Biochemist: The target is a helix-turn-helix domain-containing protein from Lentzea, possibly just one domain of it: MSTGGRNQLGTDLDELRLLAGLSYRELARRTGCARSTLHDALTGRRFPRLDTVLAIARACGGDITRWRLRWVAACRRSGAAHGRDDVDQTQLTGVV

The starting binder is a nanobody, numbered sequentially along its chain: DVQLQASGGGSVQAGGSLRLSCVASQNISGFVGFGWYRQVPGSQRERVALINGGKRYIAGSVEGRFTISRDNAKNSIYLQMNNLKPEDSAVYYCRAQGPVDYWGQGTQVTVSS

This is the structural model for those sequences.
């Protein structure tokens, strides 16, 4: 039984940390994120919020624009924005 | 579509060296990063080495023995493996990172004691 899929965005983001030579402790200090938030994001156990991804990428010297695009692509694959193939998923923003 | 062809594996005695090559079907200068990973049957795939821009990461288990490099002119990524040990035996896979992942089909490395 799969223990729940690890999302590739998180594990790729962790590789950026490894390339930068940062520990989780150092990354938490630089991003201001709670260690649990970083652990969930970087192990791929939970799909991270965009602001978390960008904070990590910034702290690791990554390309912010590229990571934003990666987040969007991953969000579509994961279904984290389930129903995002239409405009009615976010009725608060309306049909645009 | 990008295809990656990994080669250079083989059998070698402990202490020996091998150089793995990963040749891409398209120009790799536009890709963000590359890596080598290895897998023993029944285990999860393990990161071995990463290269992204001018930065490199080498797993602690192979630090000082393995080196990753890229040659954009040859569309190739290399893993130089020195002082090989039996525990380095595995199928080695290369990966190229873009909006999607591209994986090579692997090359077997067998190190006898």
């Amino acid at each position: 039984m799969s223990t729940g899929g690890r999302n590739q965005l998180g594990t790729d983001l962790d590789e950026l940390r490894l390339l930068a030579g940062l520990s989780y402790r150092e990354l938490a200090r630089r991003t201001g994120c709670a260690r649990s938030t970083l652990h969930d994001a970087l192990t791929g156990r939970r799909f991270p919020r965009l602001d978390t991804v960008l904070a990590i990428a910034r702290a690791c010297g990554g390309d912010i624009t590229r990571w934003r695009l990666r987040w969007v692509a991953a969000c579509r694959r994961s279904g984290a924005a389930h129903g995002r193939d239409d405009v009615d998923q976010t009725q608060l923003t309306g049909v645009v | 579509d990008v295809q990656l062809q990994a080669s250079g594996g083989g059998s070698v005695q402990a202490g020996g060296s091998l150089r793995l090559s990963c040749v891409a079907s398209q120009n790799i200068s536009g890709f963000v990063g590359f890596g080598w990973y290895r897998q023993v049957p029944g285990s999860q795939r393990e990161r071995v080495a990463l290269i992204n821009g001018g930065k490199r990461y080498i797993a602690g288990s192979v630090e000082g023995r393995f080196t990753i490099s890229r040659d954009n002119a040859k569309n190739s990524i290399y893993l130089q493996m020195n002082n090989l040990k039996p525990e380095d035996s595995a199928v080695y896979y290369c990966r190229a990172q873009g909006p999607v992942d591209y994986w090579g089909q692997g090359t077997q490395v067998t190190v006898s004691s």

Structural biologist: Every structure and binding outcome here is a model's prediction rather than a measurement.

Biochemist: How does the binder with Arg56Phe + Arg95Asn rank against the starting design, our first reference?

Structural biologist: Far below it in predicted binding, with no reliable pose. Binder Arg56 only grazes target Leu19, but Arg95 in CDR3 forms salt bridges with target Asp12 and Glu15. Neutral asparagine cannot replace that charge, which is the likelier cause.

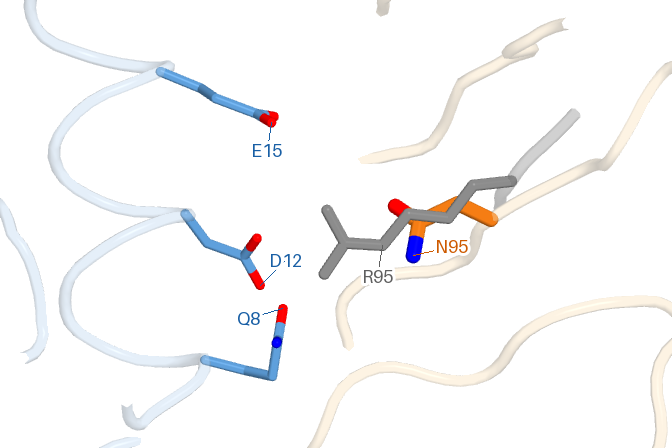
Arg95Asn near target Gln8, Asp12 and Glu15, with the old side chain gray, the new one orange and target residues blue. The close-ups each come from a single predicted structure, whose polar contacts are dashed; the text goes by what most predictions agree on, which may be fewer bonds.

Biochemist: Does Leu50Asn + Asn52Ser + Gln97Arg sacrifice binding strength?

Structural biologist: Yes, predicted strength drops sharply, and the model cannot place the binder confidently. In the reference, CDR2's Leu50 and Asn52 lie against target Leu19, while Leu50 also touches target Glu15 and Gln97 hydrogen-bonds to it. Any of these changes could be responsible.

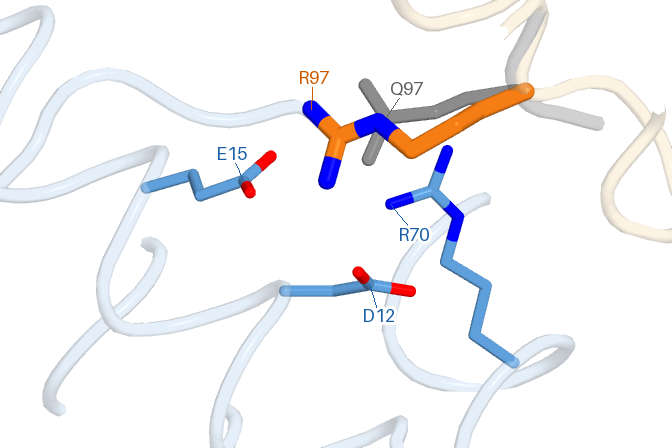
Gln97Arg overlaid on the reference pose, near target Asp12, Glu15 and Arg70.

Biochemist: Does Gly33Ile + Tyr57Trp improve binding, or is it a liability?

Structural biologist: It improves predicted binding and becomes the reference. Ile33 gives CDR1 a hydrophobic contact with target Leu19 that glycine lacked. Trp57 keeps tyrosine's contact with target Leu18 but leaves Leu19, and binder Val32 loses target Arg66. Better coverage of the leucines may explain the gain.

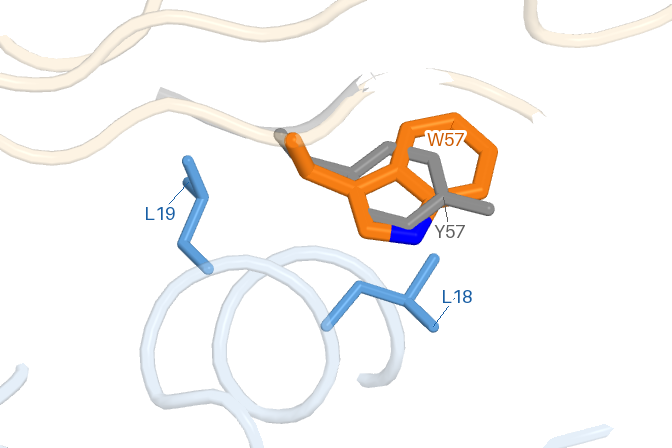
Tyr57Trp beside target Leu18 and Leu19.

Biochemist: Would Leu50Phe + Arg56Ser change how the binder holds the target?

Structural biologist: Yes, the predicted hold is far weaker. Phe50 still meets target Glu15 and Leu19, and position 56 stays peripheral. Despite new contacts elsewhere, binder framework Arg47 loses its salt bridge to Glu15 and its hydrogen bond to target Thr11's backbone. The larger ring may disturb that neighborhood.

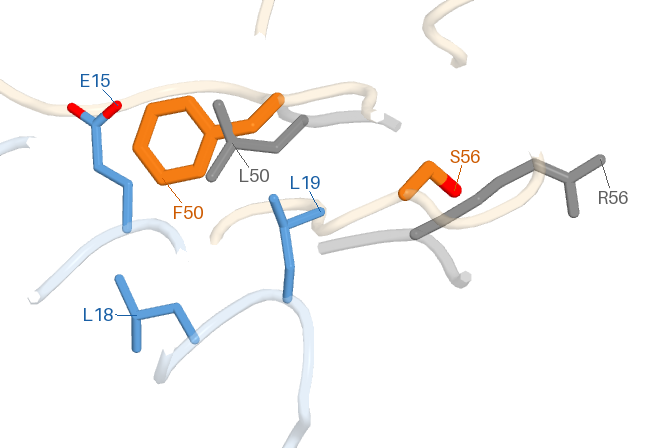
Leu50Phe + Arg56Ser with target Glu15, Leu18 and Leu19.

Biochemist: Where does Ser29Asp + Gln97Val rank against the reference?

Structural biologist: Below it, as modelled. Position 29 makes no lasting contact either way. Val97 rests against target Arg70 but cannot keep glutamine's hydrogen bond to target Glu15, and extra CDR1 contacts apparently fail to compensate.

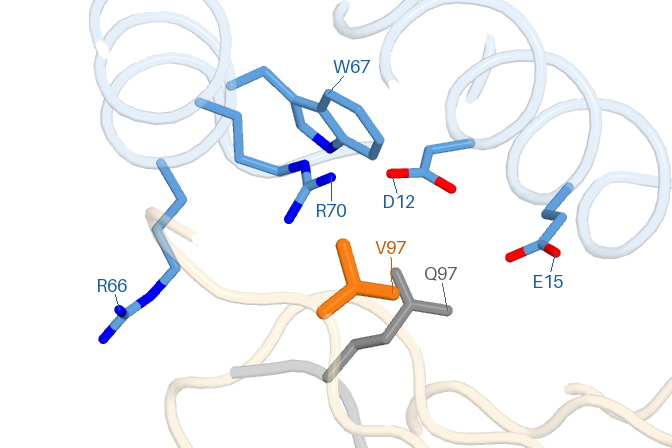
Gln97Val among target Asp12, Glu15, Arg66, Trp67 and Arg70.

Biochemist: Does Leu50Trp + Lys55Asn cost binding strength?

Structural biologist: Yes, a great deal in the prediction, and no dependable pose emerges. Both original residues touch target Leu19. I suspect tryptophan is too bulky for Leu50's place against the target helix.

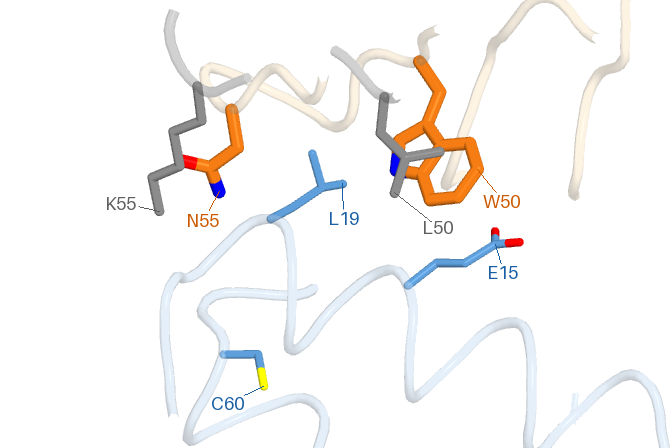
Leu50Trp + Lys55Asn near target Glu15, Leu19 and Cys60.

Biochemist: Is Lys55Arg + Trp57Leu + Gln97Arg an improvement or a liability?

Structural biologist: A large predicted liability, with the pose unresolved. The mutations alter binder contacts with target Leu19, Leu18 and Glu15, respectively. Arg97 might suit acidic Glu15, but target Arg66 and Arg70 are nearby and could repel it.

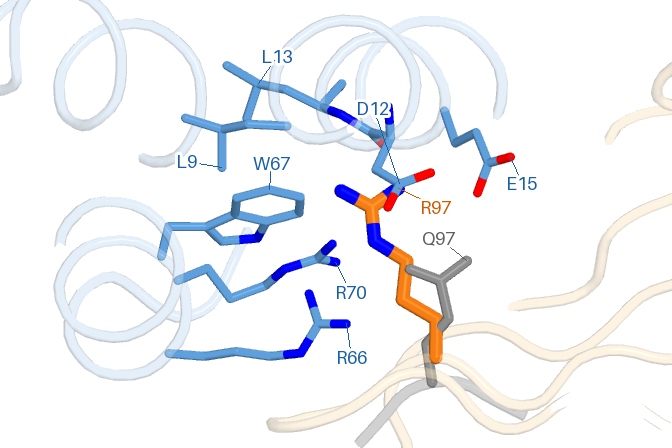
Gln97Arg overlaid on the reference pose, with target residues including Glu15, Arg66 and Arg70.

Biochemist: Would Asn52Glu + Pro99Tyr bind any differently?

Structural biologist: Yes, more strongly by prediction, so this is the new reference. Glu52 touches target Leu19 as asparagine did. Where proline made no stable contact, Tyr99 hydrogen-bonds to target Asp63 and lies against Arg66 and Leu69. A ring with a hydroxyl suits that mixed surface, so it plausibly contributes.

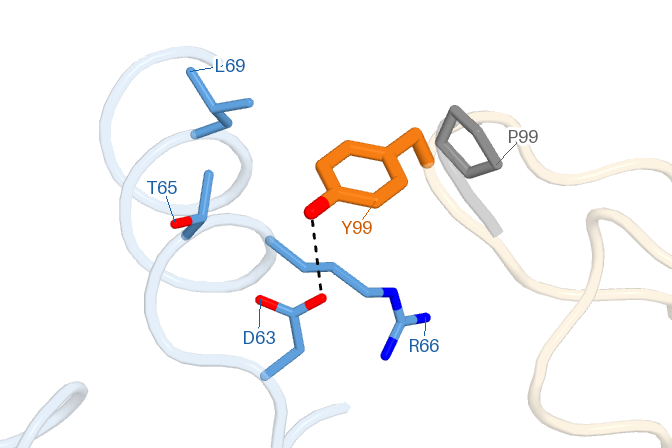
Pro99Tyr with target Asp63, Thr65, Arg66 and Leu69.

Biochemist: How does Leu50His + Tyr99Arg compare with the reference?

Structural biologist: It is predicted to bind far worse, without a trustworthy pose. Both tyrosine's contacts and leucine's fit against target Glu15, Leu18 and Leu19 are at stake. Polar histidine seems a poor partner for those leucines.

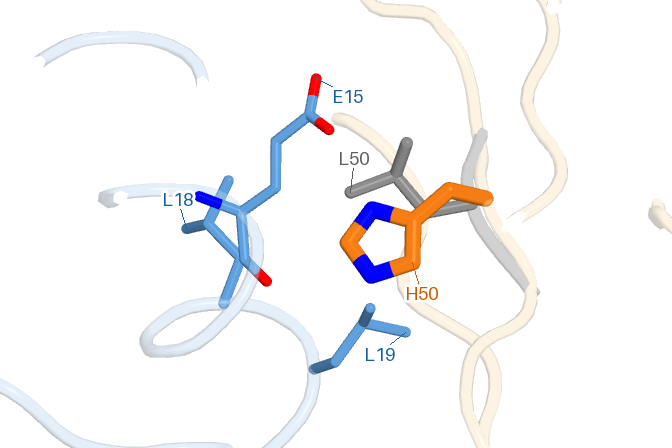
Leu50His overlaid on the reference pose, beside target Glu15, Leu18 and Leu19.

Biochemist: Does Glu52Asn + Lys55Asn + Val100Gly give up binding strength?

Structural biologist: No, predicted strength improves, and all three mutations enter the reference. Both asparagines keep contact with target Leu19, position 100 still has no steady partner, and binder Asp101 loses a salt bridge to target Arg70. The contacts don't explain the gain. Asn55 being acceptable here does point toward Trp50 as the earlier problem.

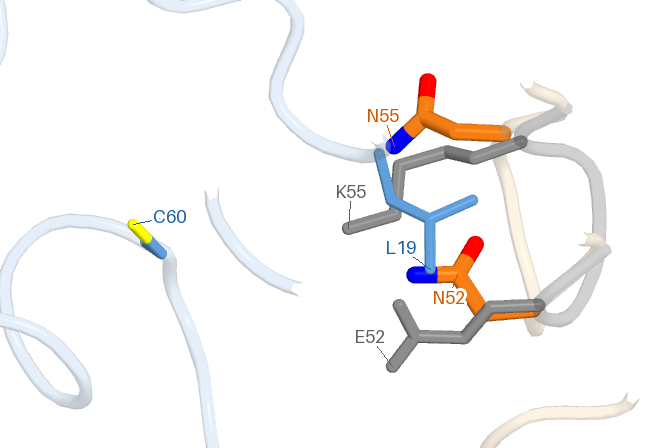
Glu52Asn + Lys55Asn near target Leu19 and Cys60.

Biochemist: Does Gly30Ile + Gly54Lys + Asp101Val help or hurt?

Structural biologist: Neither; it's predicted to be about neutral, so the reference stays. Ile30 finds no partner and Lys54 just brushes target Gly61. Val101 removes a negative charge near target Asp12, but the pose shifts and no net benefit appears.

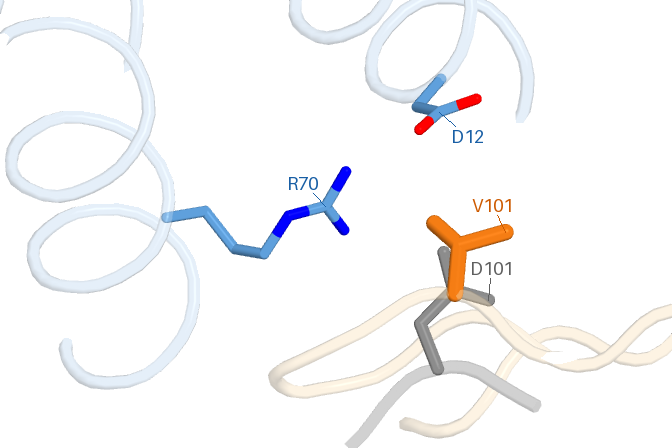
Asp101Val near target Asp12 and Arg70.

Biochemist: Would Ser29Glu + Gly98Ser alter binding?

Structural biologist: Essentially not, in the model, and neither is kept. Position 29 remains without a steady contact. Position 98 hydrogen-bonds to target Arg66 through its backbone, which serine can do as well as glycine.

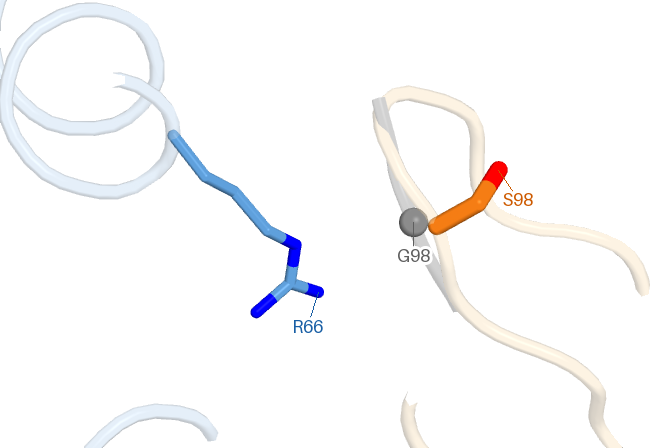
Gly98Ser beside target Arg66.

Biochemist: Where would you rank Asn52Tyr + Tyr99Leu?

Structural biologist: Far below the reference in predicted binding. Tyr52 still touches target Leu19, but Leu99 gives up the hydrogen bond to target Asp63 and hardly reaches Arg66. The pose moves and binder Leu50 loses target Leu18, perhaps because position 52 is crowded.

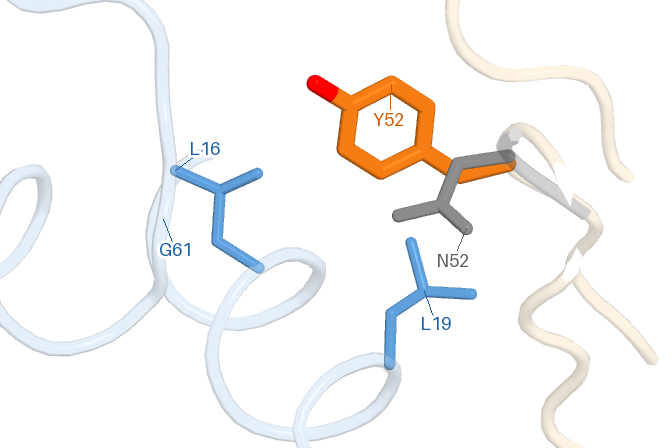
Asn52Tyr near target Leu16, Leu19 and Gly61.

Biochemist: Does Gly98Tyr + Tyr99His sacrifice strength?

Structural biologist: Yes, computed binding weakens. Tyr98 preserves the backbone hydrogen bond to target Arg66, but His99 keeps none of tyrosine's contacts with target Asp63, Arg66 and Leu69. That loss or the added bulk at 98 could matter.

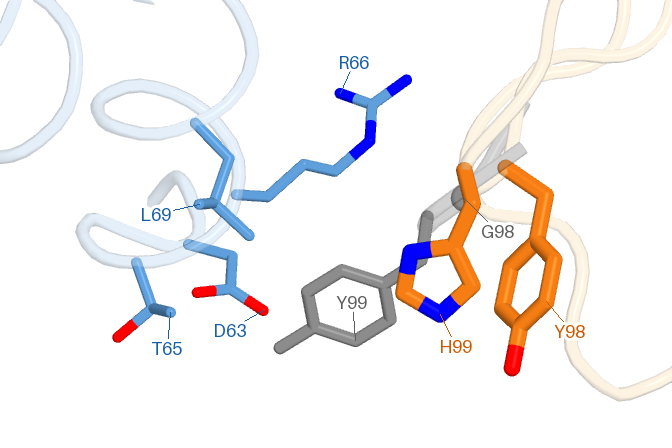
Gly98Tyr + Tyr99His with target Asp63, Thr65, Arg66 and Leu69.

Biochemist: Is Asn52Arg + Asn55Asp + Arg56Met a benefit or a liability?

Structural biologist: A severe liability, by prediction. Arg52 adds hydrogen bonds to the backbone of target Cys60 and Gly61, but Asp55 largely withdraws from target Leu19, and Met56 stays marginal. As with Tyr52, the pose shifts and binder Leu50 loses target Leu18, suggesting that new bonds cannot offset poorer seating.

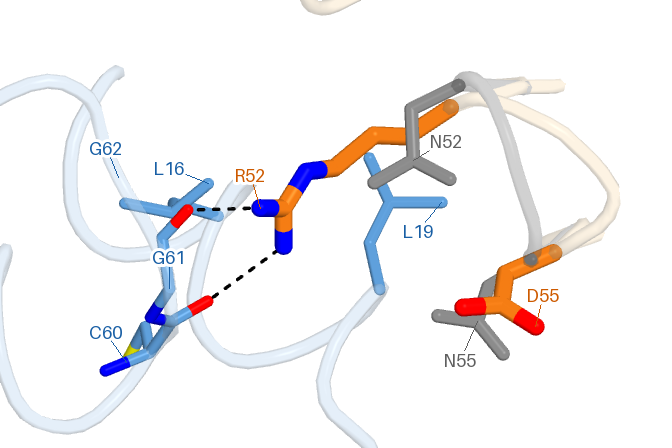
Asn52Arg + Asn55Asp near target Leu16, Leu19, Cys60, Gly61 and Gly62.

Biochemist: Would Gln97Gly + Gly98Asp bind differently from the reference?

Structural biologist: Yes, it is expected to bind more weakly. Asp98 trades a backbone hydrogen bond for a salt bridge with target Arg66, and the pose shifts. Gln97 had been hydrogen-bonding to both target Glu15 and Arg66, and removing that link probably outweighs the new charge pair.

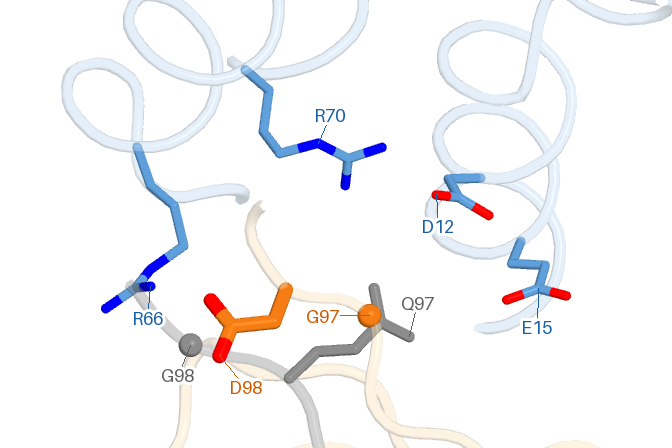
Gln97Gly + Gly98Asp among target Asp12, Glu15, Arg66 and Arg70.

Biochemist: How does Arg56Ser + Tyr99Arg rank?

Structural biologist: About level in predicted binding, so the reference stands. Ser56 skims target Leu19 as arginine did, while Arg99 loses all of tyrosine's steady contacts. The contacts don't explain why this is tolerated, but Tyr99 appears replaceable. It also strengthens the case against Phe50 and His50, each previously paired with one of these mutations.

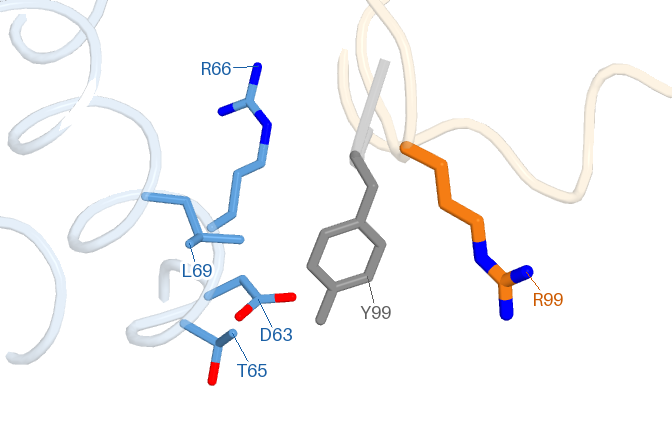
Tyr99Arg near target Asp63, Thr65, Arg66 and Leu69.

Biochemist: Does Trp57Tyr + Gln97Ser cost any strength?

Structural biologist: Yes, predicted binding falls. Tyr57 still covers target Leu18, although binder Leu50 loses touch with it. Ser97 makes neither of glutamine's hydrogen bonds to target Glu15 and Arg66, probably because it is too short.

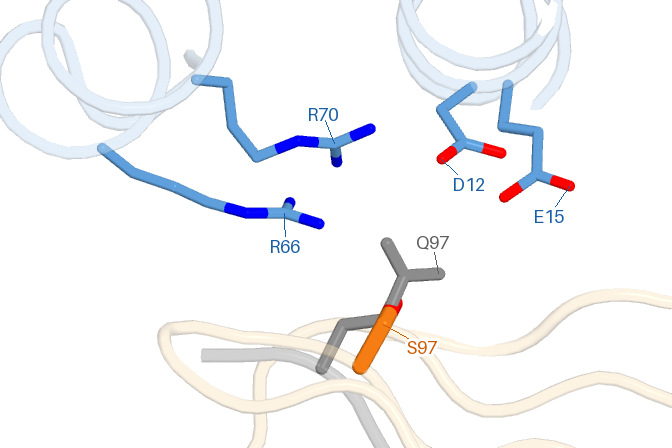
Gln97Ser among target Asp12, Glu15, Arg66 and Arg70.

Biochemist: Does Ile33Val + Tyr99His improve binding or detract from it?

Structural biologist: It detracts, according to the model. Val33 still meets target Leu19, with a smaller side chain, and His99 again has no stable contact. Since Arg99 also loses tyrosine's contacts with no net penalty, that loss alone may not explain this result.

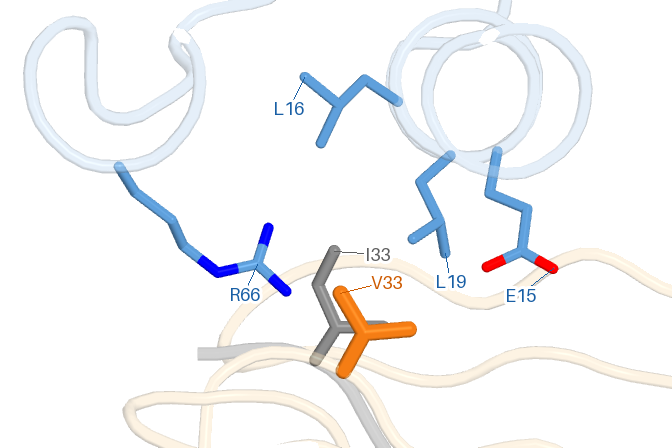
Ile33Val with target Glu15, Leu16, Leu19 and Arg66.

Biochemist: Which design comes out best overall?

Structural biologist: The one carrying Gly33Ile + Lys55Asn + Tyr57Trp + Pro99Tyr + Val100Gly, with position 52 back at asparagine. Its predicted binding is far better than the start's, and its modelled interface is confident: DVQLQASGGGSVQAGGSLRLSCVASQNISGFVIFGWYRQVPGSQRERVALINGGNRWIAGSVEGRFTISRDNAKNSIYLQMNNLKPEDSAVYYCRAQGYGDYWGQGTQVTVSS

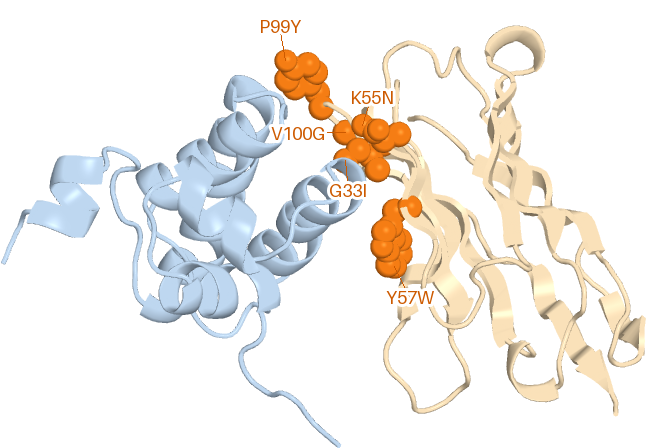
The whole final complex, with the target pale blue, the binder pale orange and side chains that differ from the start as orange spheres.

Biochemist: What does this target want from a binder?

Structural biologist: The predictions favor polar partners for its acidic residues, next to hydrophobic cover for its leucines. Target Glu15 is the hub, held by binder Tyr37, Arg47, Arg95 and Gln97. Arg95 also pairs with target Asp12, and Gln97's neutral amide links Glu15 to target Arg66. Target Leu18 and Leu19 are covered by medium-sized, aliphatic Leu50, flanked by Ile33, Trp57 and compact asparagines at 52 and 55. At the edge, binder Tyr99 suits target Asp63, Arg66 and Leu69 without appearing essential, while serine seems acceptable at 56 and 98.

The predictions argue against aromatic or polar replacements for Leu50, a shorter or positively charged residue at 97, tyrosine or arginine at 52, and removing the charge at 95. Every trial combines mutations, so these preferences for single positions remain inferences.